# Fitting a minibinder to a Phycisphaerae diphosphohydrolase domain protein

We start with a helical minibinder of 68 residues, which lays its first two helices across a largely helical target: the dATP/dGTP diphosphohydrolase N-terminal domain-containing protein from Phycisphaerae bacterium.

Here is the target: MRQIMYATKFPELKKEAEDFCRGYFNQFEENIKTWPNEDGYHHRIAAALNACSFLREIAKRSGNTSLEQEYARKMTLYQNRRHLLLKRKRW

And here is the starting binder: PSSRNNDYIASILPQILSHYPDLTEEQERKLLDMIRRAKRKLRNGEPVSDAEVEEALELYEEVRRSLA

A model of the two together, with the target as the first chain:
């Protein structure tokens, strides 16, 4: 499987996708500080994990090991929170 | 439009980028336009429309079908 971040005809596409994912993830992290643990929250965490994964891959390909590890840590943190929320939604 | 549309777009668009790198030039242009619009709406606190989510899903399915 080839990834767009390695071979795109539009270099600006990678940059715009990075800017979008960073903006979304930053807003998620600000909002999560004040959010109650409500039902729709696990969808937002899932989207944040996707954005974080994209940002982690960019950091890895750029050789920024410190940033890559920070995103990896954040992915683990929010994967665990999502798991806990899904357990609480026993319906 | 639902506030969850921003979450859907944040999941769909990066996934198209991450899994389907050999898009046609037209598909890449469409994706770029979608990302720029979503970025503007995110910055302004405006939710993306249902039509924008459907447009992204159609592109995802189109790309997925071409890889099958």
């Amino acid at each position: 499987m080839r990834q767009i971040m390695y071979a795109t005809k539009f270099p600006e596409l990678k940059k715009e996708a990075e800017d979008f994912c960073r903006g979304y993830f930053n807003q998620f992290e600000e909002n999560i500080k004040t959010w109650p643990n409500e039902d729709g929250y696990h969808h937002r965490i899932a989207a944040a994990l996707n954005a974080c994964s994209f940002l982690r891959e960019i950091a890895k390909r750029s050789g920024n090991t410190s940033l890559e590890q920070e995103y990896a840590r954040k992915m683990t943190l929010y994967q665990n929170r999502r798991h806990l929320l899904l357990k609480r939604k026993r319906w | 439009p639902s506030s969850r549309n921003n979450d859907y777009i944040a999941s769909i668009l990066p996934q198209i980028l991450s899994h389907y790198p050999d898009l046609t030039e037209e598909q890449e242009r469409k994706l770029l336009d979608m990302i720029r619009r979503a970025k503007r709406k995110l910055r302004n606190g405006e939710p993306v429309s249902d039509a924008e989510v459907e447009e992204a899903l159609e592109l995802y399915e189109e790309v997925r079908r071409s890889l099958a």

Both helices close around target F20. The first also reaches target Y24, R44 and F54, while the second covers target F10 and L13 and pairs positive charges with target E16 and D19. All structures and effects on binding here come from a structure prediction model, with no laboratory measurement behind them.

Each round makes swaps in the best design so far, the parent.

## Round 1

We swap R to N at position 4, D to E at position 7 and A to L at position 38. Binder R4 grazes target H43, binder D7 hydrogen-bonds to target Y24 and salt-bridges to target R44, and the alanine rests on target F20.

The variant ranks far worse. Glutamate keeps the salt bridge but loses the hydrogen bond, asparagine finds no steady partner, and leucine stays on target F20. Binder A10 loses that ring, which may reflect crowding.

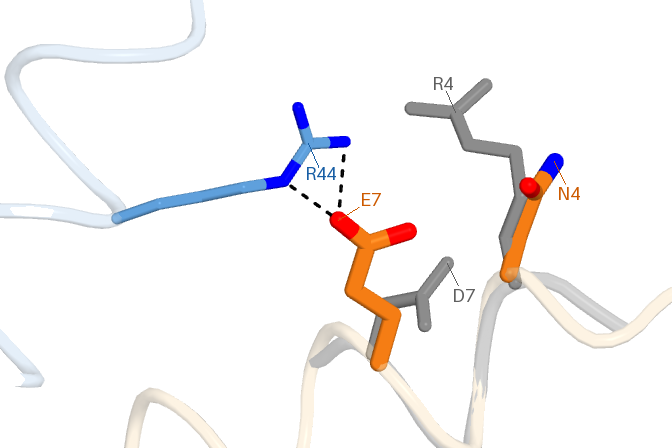
D to E at position 7 and R to N at position 4 near target R44, with the old binder overlaid on the new pose, old side chains gray, new ones orange and target residues blue. Each close-up shows one of several predicted models, with close polar atoms joined by dashes; only those that persist from model to model count as bonds in the text.

## Round 2

Next come R to M at position 4, Y to M at position 20 and I to M at position 35. The first two old residues brush target H43 and I4 respectively, and the isoleucine lies against target E16 and A17.

Predicted affinity is lower. Binder M20 reaches target L13 and F54, and binder M35 meets target A17 and F20. But binder I9 and A10 leave target F20, and the hydrogen bond to target Y24 goes, so the new packing may unsettle the first helix.

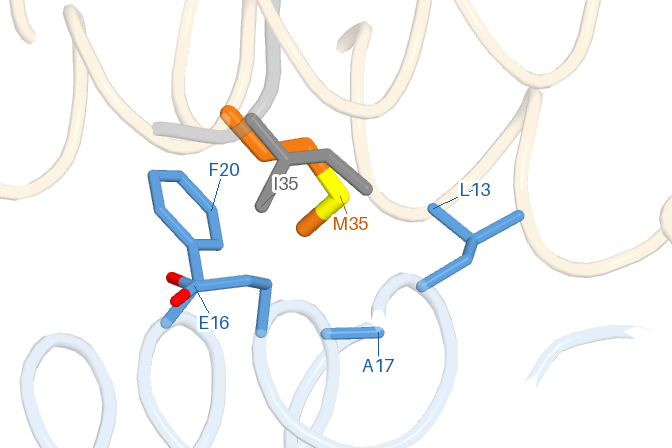
I to M at position 35, beside target L13, E16, A17 and F20.

## Round 3

We try D to E at position 7, D to S at position 22 and E to L at position 28. Binder D7 holds target Y24 and R44, and binder D22 pairs with target R2. Binder E28 touches target F10 and L13 and hydrogen-bonds to target T8 and the backbone of K9 and F10.

This design is predicted to bind more weakly. Of those polar links, only the bridge to target R44 survives, and leucine simply leans on target F10. Any of these losses could contribute.

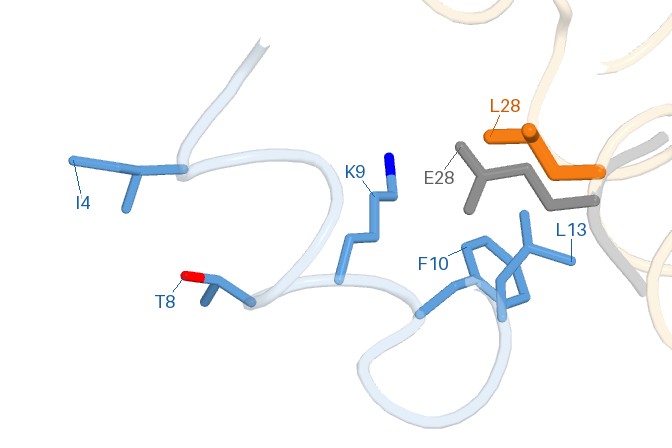
E to L at position 28, among target T8, K9, F10 and L13.

## Round 4

Now we swap S to F at position 2, a loop site with no steady target contact.

It ranks better and becomes the parent. The ring nestles against target Y24, Q27, F28, N31 and R44. A large aromatic side chain probably buries surface that serine leaves open.

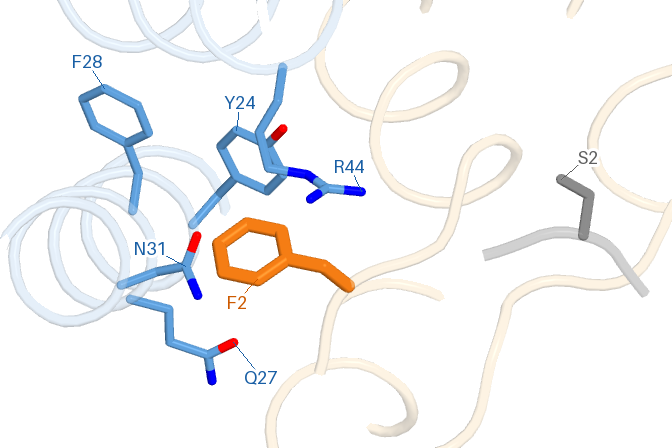
S to F at position 2 near target Y24, Q27, F28, N31 and R44, with the old binder overlaid on the new pose.

## Round 5

The swaps are Y to L at position 20, E to P at position 25 and E to K at position 28. The tyrosine has no steady partner here. Both glutamates meet target K9 and F10, binder E28 through hydrogen bonds to their backbone.

The combination ranks worse. Leucine reaches target L13 and K14, proline only skims target F10, and lysine gives up the hydrogen bonds. Binder P14 also leaves target C21 and F54, suggesting a poorer seat for the first helix.

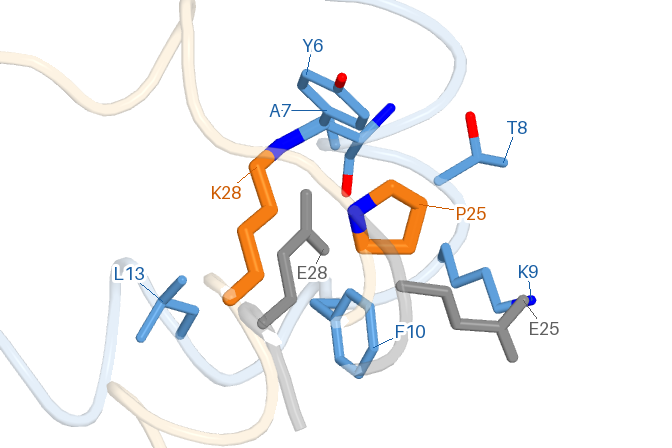
E to K at position 28 and E to P at position 25, near target K9, F10 and L13.

## Round 6

We make D to N at position 7, S to R at position 18 and E to D at position 28. The aspartate links target Y24 and R44, the serine grazes target R2, I4 and F54, and the glutamate bonds to the target backbone.

Binding is predicted to be weaker, although arginine gains a hydrogen bond to target S53 and a salt bridge to target E57. Neutral asparagine loses the bridge to target R44, and the shorter aspartate misses the backbone. Those losses may outweigh the gains.

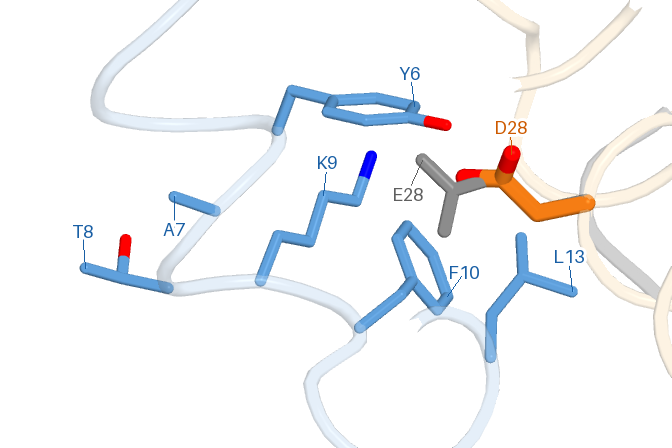
E to D at position 28, alongside target K9, F10 and L13.

## Round 7

Consider Q to M at position 15, where glutamine lightly touches target N50.

The ranking is about the same, so the parent stays. Methionine makes no lasting contact, and binder S11 loses its hydrogen bond to target N50, apparently at little cost.

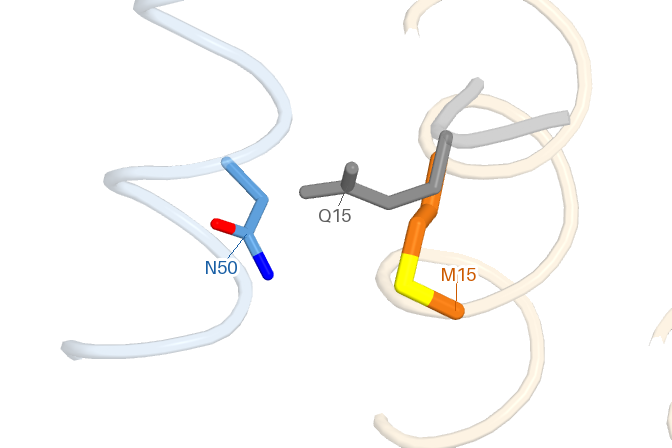
Q to M at position 15, near target N50.

## Round 8

We swap P to M at position 21, in a loop. In this parent the proline has no consistent target contact.

Predicted affinity is essentially unchanged, and we keep the parent. Methionine reaches target Q3, perhaps too peripheral a contact to matter.

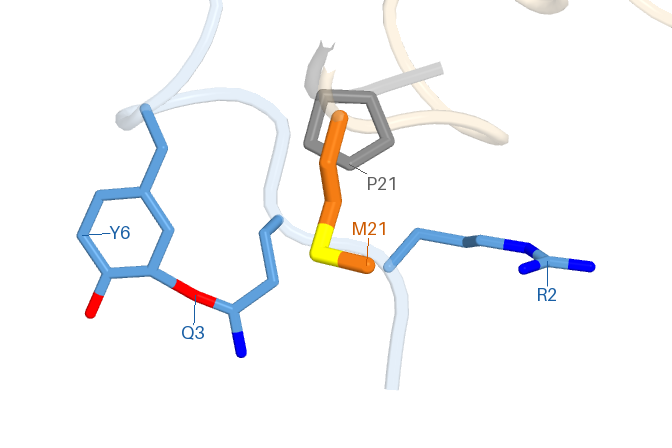
P to M at position 21, with target R2, Q3 and Y6.

## Round 9

Along the second helix, we make E to D at position 28, L to D at position 32 and I to L at position 35. The glutamate bonds to the target backbone, the leucine covers target F10, E12, L13 and E16, and the isoleucine meets target E16 and A17.

This ranks worse. Binder D28 touches only target K9, binder D32 keeps only target L13, and position 35 retains its partners. Placing a carboxylate near two target glutamates plausibly adds repulsion while removing hydrophobic cover.

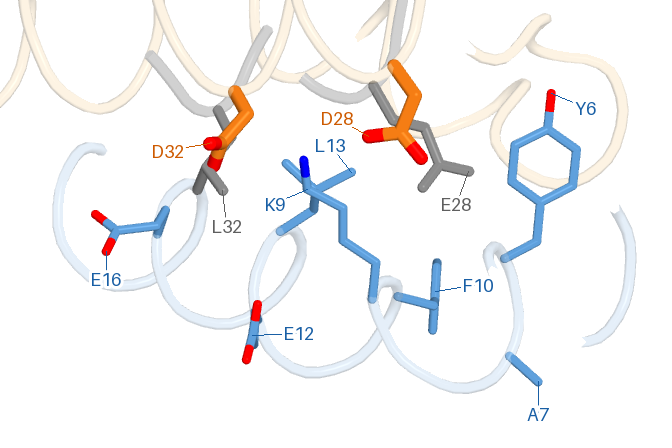
E to D at position 28 and L to D at position 32, facing target K9, F10, E12, L13 and E16.

## Round 10

Take L to T at position 42. Leucine spans target F20, G23, Y24 and Q27, and its backbone hydrogen-bonds to that glutamine.

The predicted affinity comes out lower. Threonine keeps the hydrogen bond but packs against target Y24 alone, so hydrophobic bulk seems to matter here.

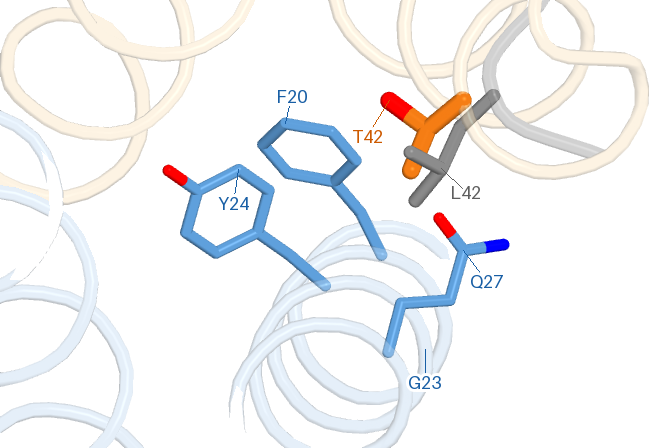
L to T at position 42, against target F20, G23, Y24 and Q27.

## Round 11

Next is R to V at position 29, where arginine lies on target F10.

The two designs rank about equally, and the parent stands. Valine touches the same ring, suggesting that the charge is dispensable.

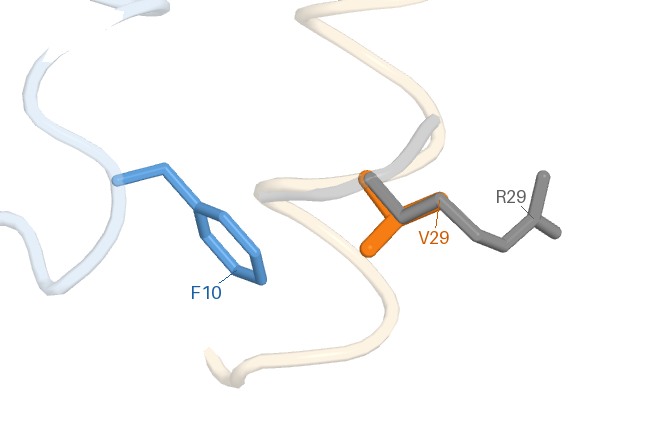
R to V at position 29, beside target F10.

## Round 12

We swap D to T at position 7, the partner of target Y24 and R44.

The variant is predicted to bind more weakly. Threonine still touches target R44 but makes neither the salt bridge nor the hydrogen bond. Glutamate and asparagine each keep one, so aspartate's likely advantage is supplying both.

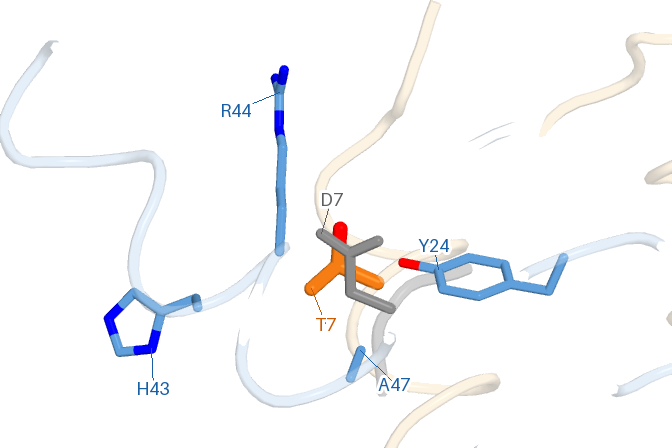
D to T at position 7, among target Y24, H43, R44 and A47.

## Round 13

We combine A to V at position 10, E to K at position 28 and E to A at position 54. The alanine touches target F20 and Y24, binder E28 bonds to the target backbone, and binder E54 has no steady contact.

Predicted affinity is higher, and all three swaps join binder F2 in the new parent. Valine adds target A47, lysine rests on target F10 and L13 without the hydrogen bonds, and position 54 still has no partner. Fuller packing by valine is plausible, but we cannot credit any single swap.

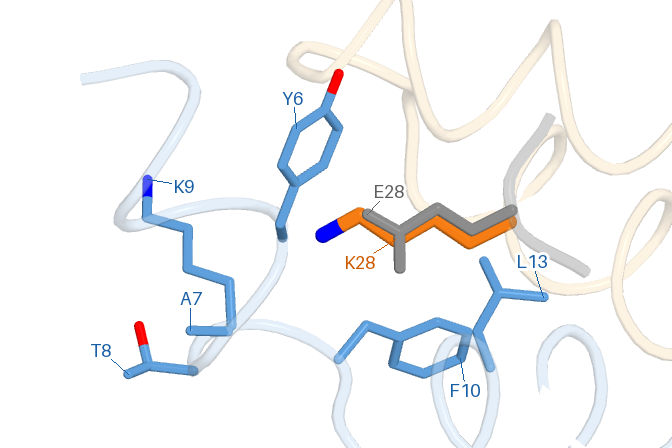
E to K at position 28, next to target K9, F10 and L13.

## Round 14

Now come F to I at position 2, L to F at position 17 and I to T at position 35. The phenylalanine covers the patch around target F28, the leucine meets target L13 and F54, and the isoleucine touches target E16, A17 and F20.

This is predicted to bind far more weakly. Binder I2 merely brushes target R44, binder F17 contacts target A17, F20, C21 and F54, and threonine loses target A17. Given round 4, removing the ring at position 2 probably explains part of the drop.

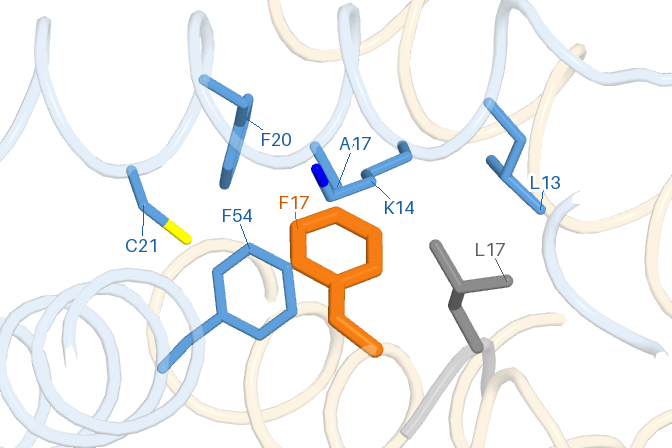
L to F at position 17, amid target L13, A17, F20, C21 and F54.

## Round 15

We try Y to L at position 20 alone. The tyrosine has no stable target contact.

The design ranks worse. Leucine gains target K14 while binder P14 loses target C21. The contacts offer no clear explanation, though tyrosine might support the binder's own shape.

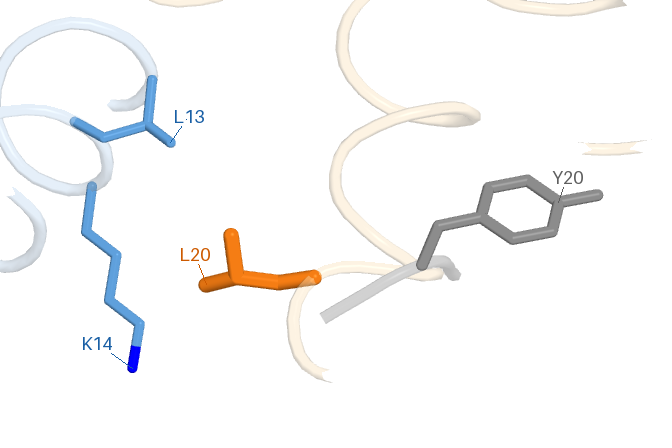
Y to L at position 20, near target L13 and K14.

## Round 16

We swap R to I at position 4, where arginine rests against target H43.

Affinity is predicted to be lower. Isoleucine touches the same histidine, so the contacts leave this unexplained.

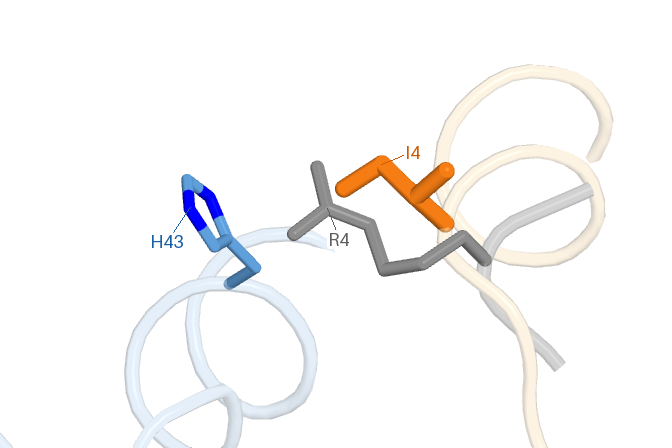
R to I at position 4, beside target H43.

## What this target wants

The best design is the parent from round 13. It carries F2, V10, K28 and A54, ranks far better than the start, and has a confidently predicted interface.

Its sequence is: PFSRNNDYIVSILPQILSHYPDLTEEQKRKLLDMIRRAKRKLRNGEPVSDAEVAEALELYEEVRRSLA

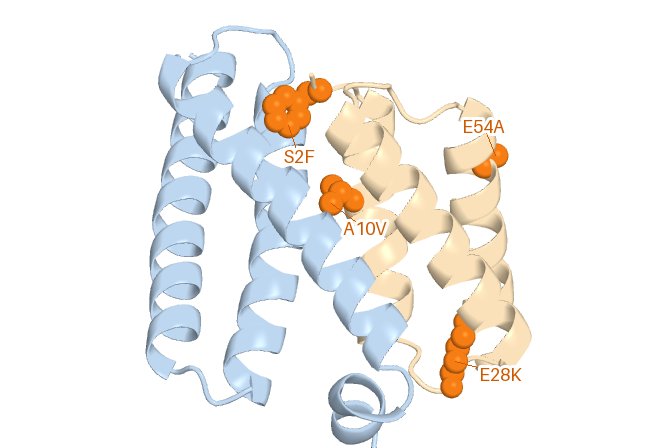
The final complex, with the target pale blue, the binder pale orange and side chains that differ from the start as orange spheres.

The predictions favor an aromatic ring at binder position 2, aspartate at 7 to engage both target Y24 and R44, and a bulky hydrophobic residue at 42. In the best design, binder I9, V10, I35 and A38 surround target F20, binder L17, L31 and L32 cover target L13, and binder R36 and K39 answer the target's acidic E12, E16 and D19.

Binder positions 15, 21 and 29 tolerate the swaps tried, and position 28 can do without its hydrogen bonds in at least one combination. The predictions argue against replacing binder R4 or Y20, shrinking position 42 and, more tentatively, putting an acid at 32. They also suggest that extra contacts seldom help when existing ones are lost in exchange.